Minibinder variants against a Streptosporangiaceae tetratricopeptide repeat protein

A proline in a loop, next to a helical surface of alanine, isoleucine and methionine, marks the binding site on this target, a tetratricopeptide repeat-containing protein from Streptosporangiaceae. The binder is a helical miniprotein of 66 residues. All structures and binding outcomes here are computed predictions, and none has been measured.

Target sequence: MIQGRDGSSDFSANESGKPDGDVYDWFQRGSRLLKEGSPAAAAALLERAAEAEPESRSIREALARAQFNSRQYAQAVDSFRQIVAANPAEDYAYYGLGLALWRTGDMEAAQEPLAIAVAMRPDQRHYVTALNSVRATLRARRAAS

Starting binder sequence: QETIPEMIRRHARYLRNAREAGVPAASVRRLAEGMGRYLRKQMKKLGLPGSPLFAREIAEIRLEMA

Backbone model:
């Protein structure tokens, strides 16, 4: 909830339920690697952080993104599912779940989370585009069969 | 800051929009059940009873799906 208190910057971390220096270090390094385009290395560090702090939403989201961007789509599905299970109003996580399911080849299953994301945030054009693309692909597959 | 009643209304809007967008009824029901659990958790953080408050409102959300 609240972060960025005073000495939170230093090795002697504190705060209730918060990660020690190793978990915080792994999260910060993993997030940097993800931003810099090294998602596989990011996922490795973020997996360690998620093991240490399994209830951290921030770590789980970063891990899910790293898994997706490193083509670990089945793992990303699991990570995004955990996010929406904890907070079912997470529009970005429904979007990510749908994209990950699509990448695993399960376009039928991708449709529902994408529709939920669009219902929550219809202003997010990329949610709408993804849903329309999955639906168009499914329609074309059915017509060809 | 969003109040609990505002949060409930926003979640109800999401459920209605999902139904109108063609999300299957079983999926909308699962979403409503999860939202109910989440809202009870938020109320508990504020010192409100989590289980009995808004039970009728949550049941009405489920009924709206039927």
């Amino acid at each position: 909830m609240i972060q960025g208190r005073d000495g939170s910057s230093d090795f002697s971390a504190n705060e209730s339920g918060k990660p020690d220096g190793d978990v915080y270090d792994w999260f910060q390094r993993g997030s940097r690697l993800l931003k810099e385009g090294s998602p596989a290395a990011a996922a490795a560090l973020l997996e360690r952080a998620a093991e240490a702090e399994p209830e951290s939403r921030s770590i789980r989201e970063a891990l899910a993104r790293a898994q997706f961007n490193s083509r670990q789509y089945a793992q990303a599905v699991d990570s995004f599912r955990q996010i929406v299970a904890a907070n079912p109003a997470e529009d970005y996580a429904y979007y990510g779940l749908g994209l990950a399911l699509w990448r695993t080849g399960d376009m039928e299953a991708a449709q529902e989370p994408l529709a939920i994301a669009v219902a929550m945030r219809p202003d997010q054009r990329h949610y709408v585009t993804a849903l329309n693309s999955v639906r168009a692909t499914l329609r074309a597959r059915r017509a060809a069969s | 800051q969003e109040t609990i009643p505002e949060m409930i209304r926003r979640h109800a809007r999401y459920l209605r929009n999902a139904r109108e967008a063609g999300v299957p009824a079983a999926s909308v029901r699962r979403l409503a059940e999860g939202m109910g659990r989440y809202l009870r958790k938020q109320m508990k953080k504020l010192g409100l009873p989590g289980s009995p408050l808004f039970a009728r409102e949550i049941a009405e959300i489920r009924l709206e799906m039927a």

At the start, the binder's first helix rests Tyr14 on target Ala89 and Met120, and Asn17 on Ala119. Val23, in the following loop, meets target Ala115 and Ile116. In the second helix, Ser27 and Arg30 make polar contacts with target Glu112, while Leu31, Met35 and Tyr38 gather around the proline, Pro88.

Each step is compared with the parent sequence, meaning the best design up to that point. Substitutions are always in the binder, and every residue numbered above 66 belongs to the target.

Step 1. L31E/Y38L changes two second-helix residues: Leu31, which lies against target Pro88, and Tyr38, which covers Asn87 and Pro88. The variant behaves as a compromised binder in the prediction and is dropped. It cannot be placed reliably on the target. A charge beside the proline or the loss of the aromatic ring could each be responsible.

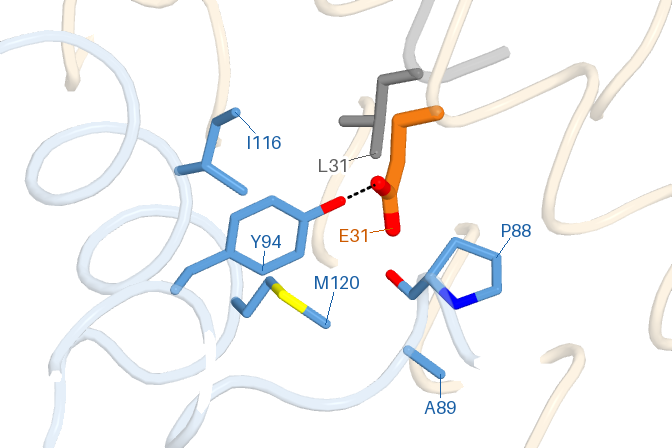
L31E near target Pro88, Tyr94 and Ile116, with the old side chain gray, the new one orange and target residues blue. These views use one predicted model apiece and draw its polar contacts as dashes; the text goes by what most predictions agree on, which may be fewer bonds.

Step 2. A21L enlarges a first-helix alanine that only grazes target Arg135. Owing to this substitution, the modelled complex strengthens greatly, and the variant becomes the parent sequence. Leu21 settles on target Val118 and Ala119, and its backbone hydrogen-bonds to Arg135. Binder Leu31 shifts from Pro88 to Ile116, and Arg30 loses its salt bridge to Glu112. Covering more nonpolar surface probably outweighs that loss.

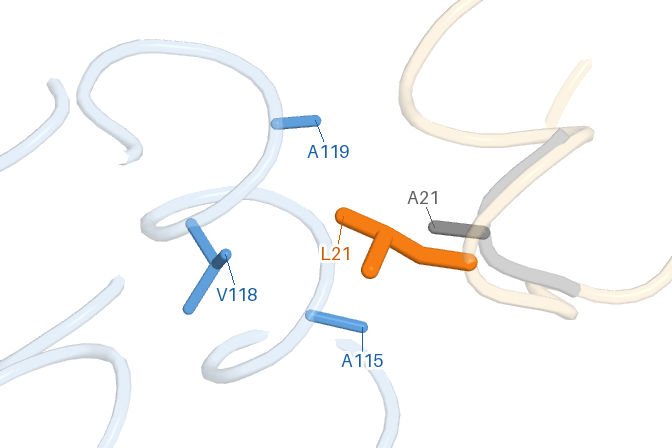
A21L beside target Ala115, Val118 and Ala119.

Step 3. L21M/V23K/M35Q replaces that leucine, along with Val23, now against target Glu112 and Ala115, and Met35, against Pro88. One would expect this variant to bind far more weakly than the parent sequence, which is kept. No dependable pose emerges. Three nonpolar contacts change at once, so the blame cannot be assigned to any one.

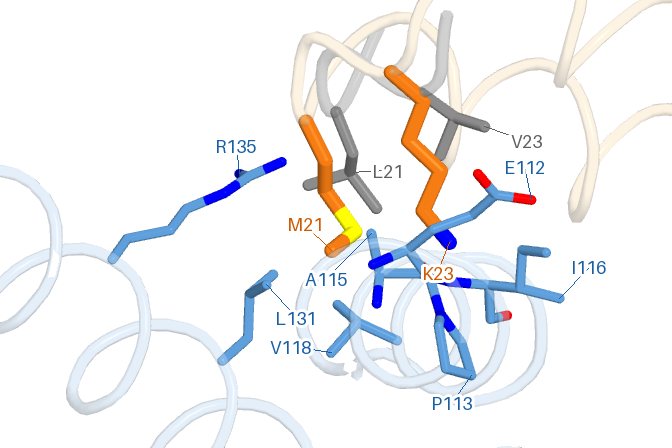
L21M and V23K, overlaid on the parent's pose, near target Glu112, Ala115, Val118 and Arg135.

Step 4. G34S/R62M alters a second-helix glycine that just reaches target Pro88 and a third-helix arginine with no lasting target contact. The prediction: a better binder, and both substitutions are carried forward. Ser34 sits against Pro88, Met62 makes no consistent contact, and Ser27 stops packing against Glu112. A small side chain at 34 may fill a gap or steady the helix, but neither substitution is tested alone.

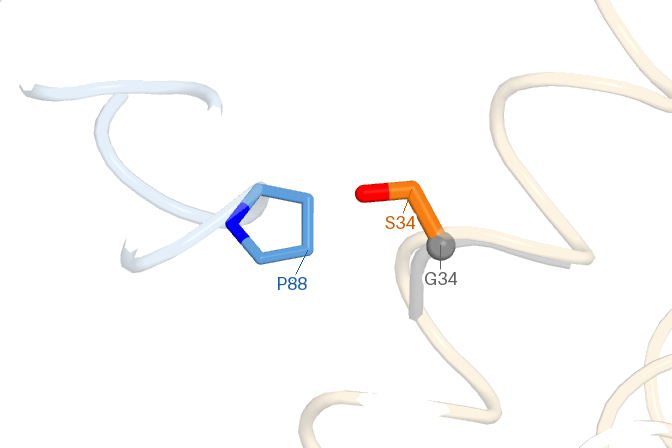
G34S next to target Pro88.

Step 5. Q1S changes the binder's first residue, which has no regular partner on the target. The variant behaves as a predicted equivalent of the parent sequence and is not adopted. Ser1 finds no partner either, as suits a terminus away from the interface.

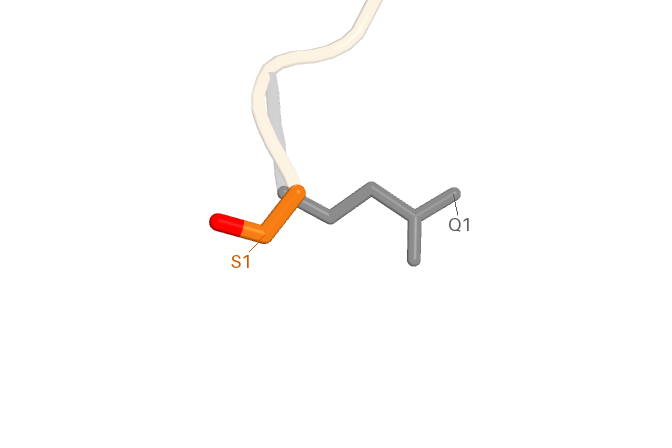
Q1S, with no target residue near enough to draw.

Step 6. Y14V/L21I/L31I introduces three beta-branched side chains. In the parent sequence, Tyr14 touches target Met120, Leu21 spans Ala115, Val118 and Ala119, and Leu31 meets Ile116. With these substitutions the computed complex weakens sharply, and they are discarded. Val14 reaches Ala119 and Met120 and Ile31 keeps Ile116, but Ile21 loses Ala119 and Ser34 leaves Pro88. Branching so near the backbone may suit both the helices and their packing poorly.

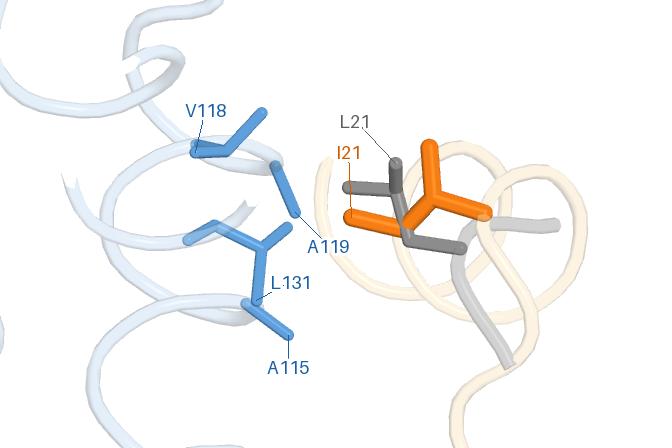
L21I among target Ala115, Val118, Ala119 and Leu131.

Step 7. L21Q puts an amide in place of the leucine on target Ala115, Val118 and Ala119. The variant is expected to bind much more weakly than the parent sequence. Gln21 keeps Val118 and the backbone bond to Arg135, and adds another hydrogen bond to that arginine, but loses both alanines. The polar bond apparently cannot replace nonpolar coverage, and Leu21 stays.

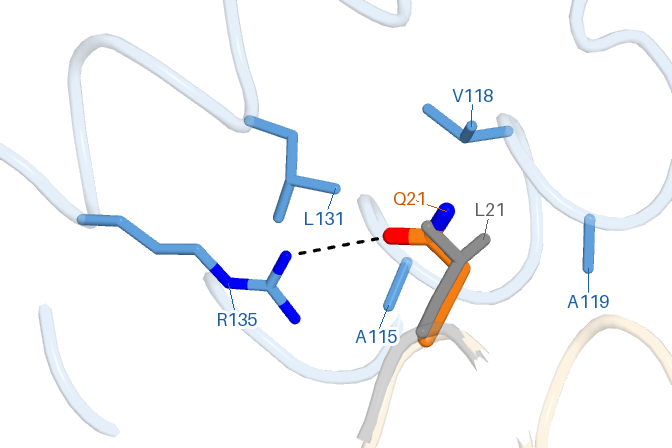
L21Q with target Ala115, Val118, Ala119 and Arg135.

Step 8. R10W/N17M/S34V replaces Arg10, which brushes target Ala89, Asn17, which lies on Ala119 and hydrogen-bonds to its backbone, and Ser34, on Pro88. The computed result: a far worse binder, not retained. Trp10 finds no stable contact, and Met17 touches Ala119 without the hydrogen bond. Val34 stays on Pro88, while Tyr38 loses a hydrogen bond to Asn87. The missing bonds, or crowding at the proline, could account for the decline.

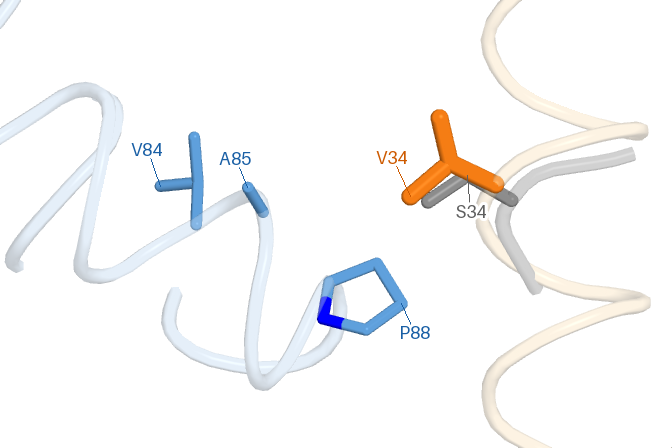
S34V beside target Val84, Ala85 and Pro88.

Step 9. S34A removes the hydroxyl from the serine against target Pro88. In the model the variant behaves much like the parent sequence, which keeps Ser34. Ala34 still touches the proline, suggesting that a small side chain is enough here and the hydroxyl adds little.

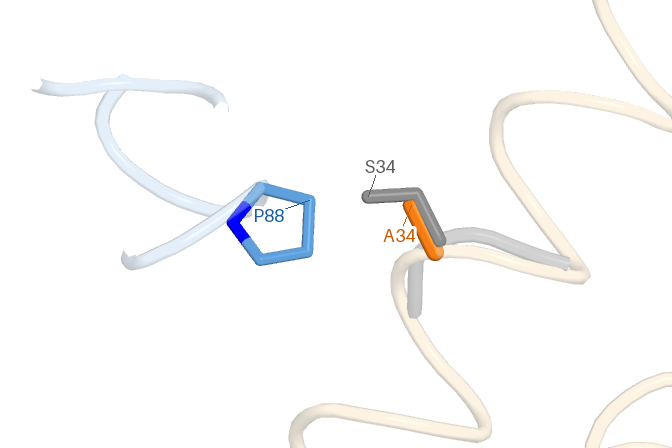
S34A next to target Pro88.

Step 10. Y14F/L21F/L31Y takes the hydroxyl from Tyr14, on target Met120, and puts rings in place of Leu21, on Ala115, Val118 and Ala119, and Leu31, on Ile116. Owing to these substitutions, the predicted complex weakens greatly, and none is kept. Phe14 adds Ile116 and Ala119, and Tyr31 adds Pro88 and Tyr94, but Phe21 trades both alanines for Pro122. The larger residues may reach farther while fitting less closely, though their effects are not separated.

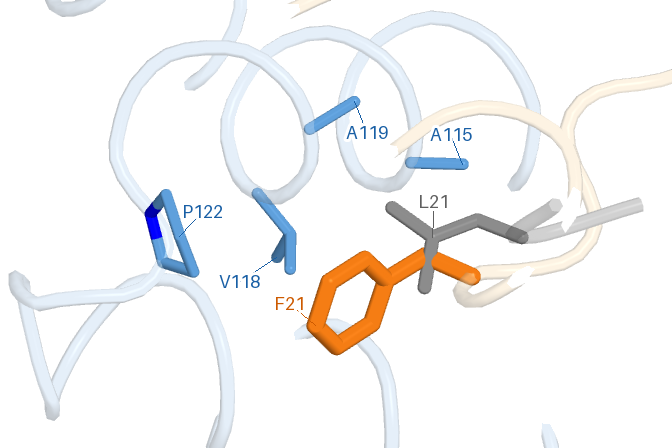
L21F with target Ala115, Val118, Ala119 and Pro122.

Step 11. N17W/V23G/S34L enlarges Asn17, bonded to target Ala119, and Ser34, on Pro88, while deleting the Val23 side chain that rests on Glu112. One would expect far weaker binding than with the parent sequence, which stands. The variant's placement is too uncertain to read contacts from. Excess bulk at 17 or 34 and a looser loop are all plausible causes.

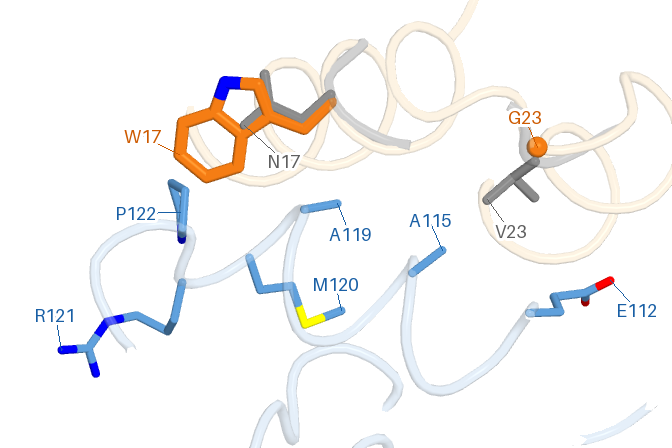
V23G and N17W, superimposed on the parent's pose, near target Glu112, Ala115, Ala119 and Met120.

Step 12. V23N exchanges the loop valine on target Glu112 for a polar residue of similar size. The prediction: a much worse binder, so Val23 remains. With no trustworthy pose, contacts cannot explain the result. As a single substitution, however, it shows that the position is sensitive, perhaps because valine shapes the loop or shields the edge of the nonpolar patch.

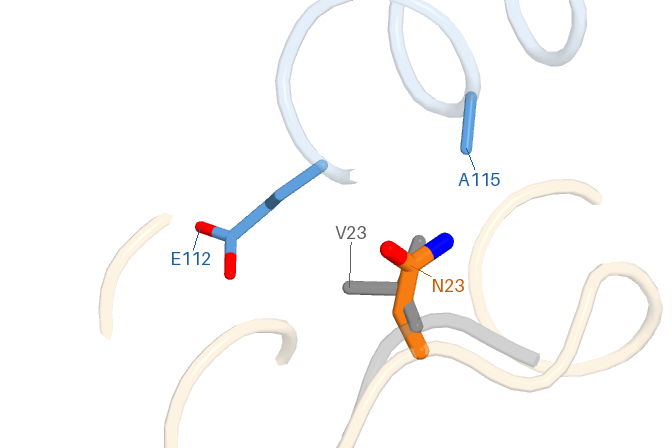
V23N, overlaid on the parent's pose, beside target Glu112 and Ala115.

Step 13. L21V/M35Q shortens the leucine on target Ala115, Val118 and Ala119 and swaps the methionine on Pro88 for a polar residue. The variant behaves as a weaker binder in the model and is set aside. Val21 keeps Ala115 and the backbone bond but loses Val118 and Ala119. Gln35 remains on Pro88, Tyr38 loses its bond to Asn87, and Arg30 regains its salt bridge to Glu112. Shorter reach at 21 is a likely contributor, although Gln35 may share the blame.

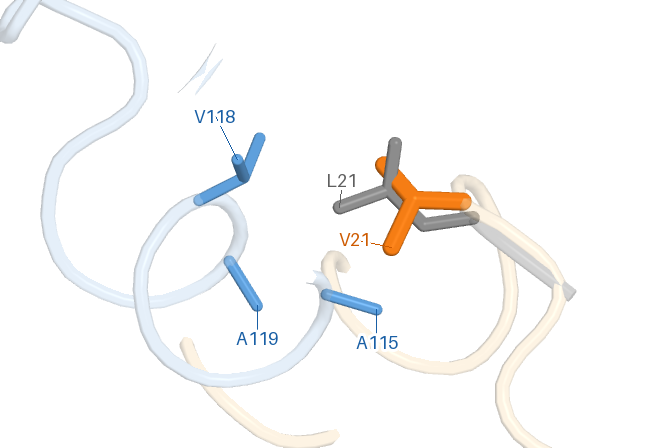
L21V facing target Ala115, Val118 and Ala119.

Step 14. L21A restores the starting alanine where leucine covers target Ala115, Val118 and Ala119. With this reversal the modelled complex weakens greatly, and leucine is retained. Ala21 preserves only the backbone hydrogen bond to Arg135. The value of the leucine therefore seems to lie in its side-chain packing.

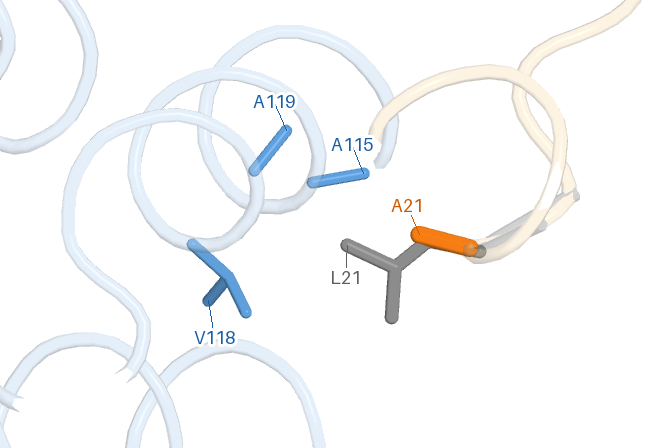
L21A opposite target Ala115, Val118 and Ala119.

Step 15. N17L/L21M changes the asparagine bonded to target Ala119 and the leucine one turn along, which also covers Ala115 and Val118. The variant is expected to bind far less tightly than the parent sequence and is dropped. Leu17 touches Ala119 but cannot form the side-chain hydrogen bond. Met21 holds Val118 and the backbone bond to Arg135 but leaves both alanines. Hydrophobicity alone appears insufficient for this pair of positions.

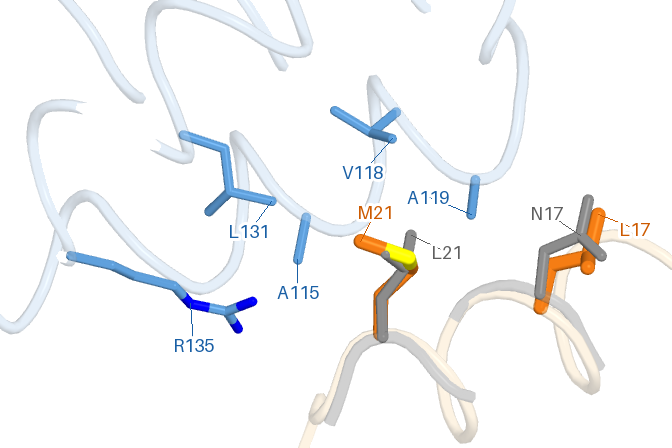
L21M and N17L with target Ala115, Val118, Ala119 and Arg135.

Step 16. L21K places a positive charge where leucine lies across target Ala115, Val118 and Ala119. The computed outcome: a far worse binder, leaving the parent sequence unchanged. The prediction settles on no convincing arrangement. Lysine would presumably be costly to bury on this patch and may also be repelled by target Arg135.

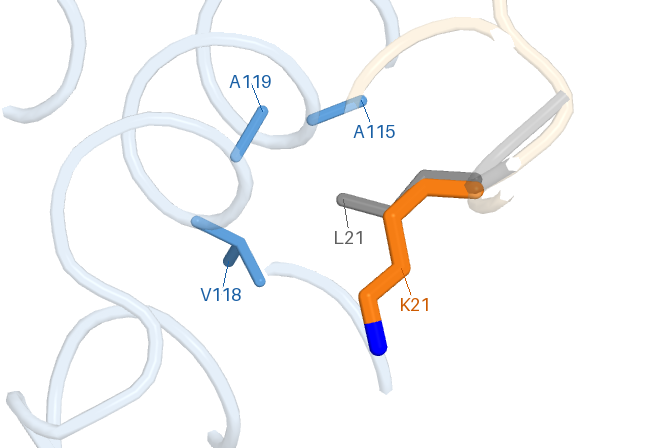
L21K near target Ala115, Val118 and Ala119.

Step 17. Y14Q replaces the aromatic ring on target Met120 with a flexible amide. The variant behaves as a compromised binder in the prediction, and Tyr14 is kept. Gln14 still reaches Met120, so no lost partner explains the decline. A broad ring probably offers methionine a better packing surface.

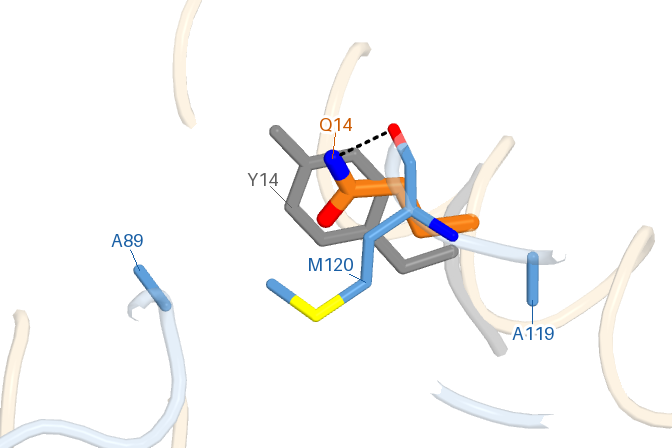
Y14Q with target Ala89, Ala119 and Met120.

Step 18. Y14L/V23L puts leucine in place of both Tyr14, on target Met120, and Val23, on Glu112. Owing to the pair, the computed complex weakens severely, and neither is adopted. Leu14 stays on Met120, while Leu23 moves to Ala115 and Ile116. Binder Ser34 leaves Pro88, and Arg30 pairs with Glu112 again. The lost ring or a shift caused by the larger loop residue could be at fault.

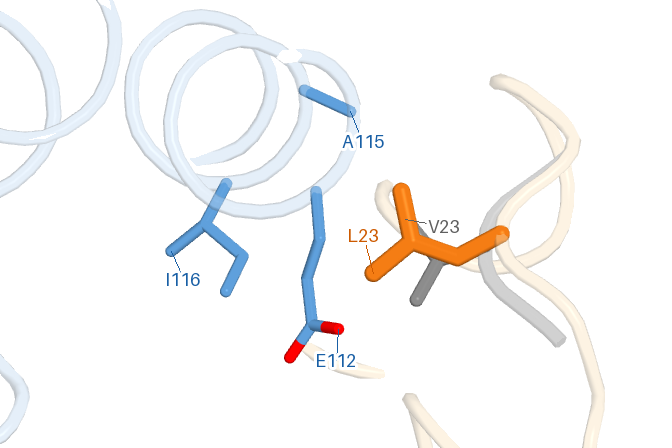
V23L beside target Glu112, Ala115 and Ile116.

Step 19. P49G/F54T/E57T changes loop residues Pro49 and Phe54 and third-helix Glu57, none of which is in sustained contact with the target. One would expect this variant to bind more tightly, and it becomes the parent sequence. The new residues also lack regular target partners, so contacts do not explain the gain. Together they may alter how the loop and third helix support the binding face.

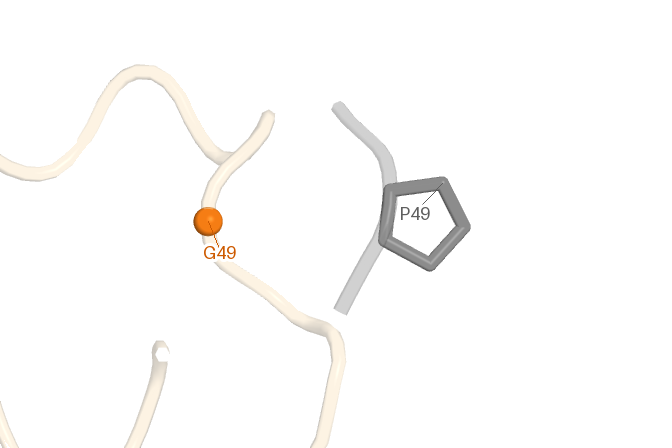
P49G, with the earlier binder overlaid on the variant's pose and no target residue near enough to draw.

The best design overall is the step 19 variant, which carries A21L/G34S/P49G/F54T/E57T/R62M. It is predicted to bind far better than the start, and its interface is modelled with confidence.

Final binder sequence: QETIPEMIRRHARYLRNARELGVPAASVRRLAESMGRYLRKQMKKLGLGGSPLTARTIAEIMLEMA

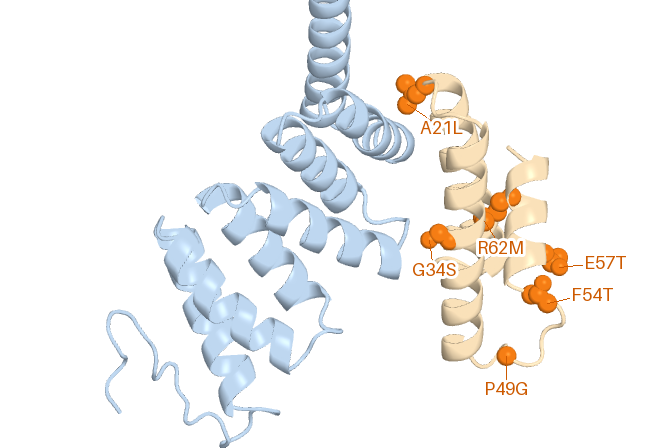
The whole final complex, with the target pale blue, the binder pale orange and side chains that differ from the start as orange spheres.

The predictions favor, above all, leucine at binder position 21, covering target Ala115, Val118 and Ala119 while its backbone bonds to Arg135. Alanine, glutamine and lysine each fare far worse there. Valine, isoleucine, methionine and phenylalanine also appear in poorer variants, though only alongside other substitutions. Nearby, the models prefer a compact nonpolar valine at 23, against Glu112, and an aromatic tyrosine at 14, against Met120. Asn17 and its bond to the Ala119 backbone look worth keeping, although that evidence comes only from combined substitutions.

Around target Pro88, the favored arrangement has a small serine or alanine at 34, together with Met35 and Tyr38, which also hydrogen-bonds to Asn87. Binder Leu31 on Ile116, His11 on Ala89 and the Ser27 hydrogen bond to Glu112 complete the interface. The predictions argue against polar replacements at 14, 21 and 23 and, less firmly, against added bulk at 17 and 34. They also discourage trading nonpolar fit for a hydrogen bond to Arg135 or a salt bridge to Glu112. Substitutions in the binder's third helix and the loop before it may help, for reasons the contacts leave open.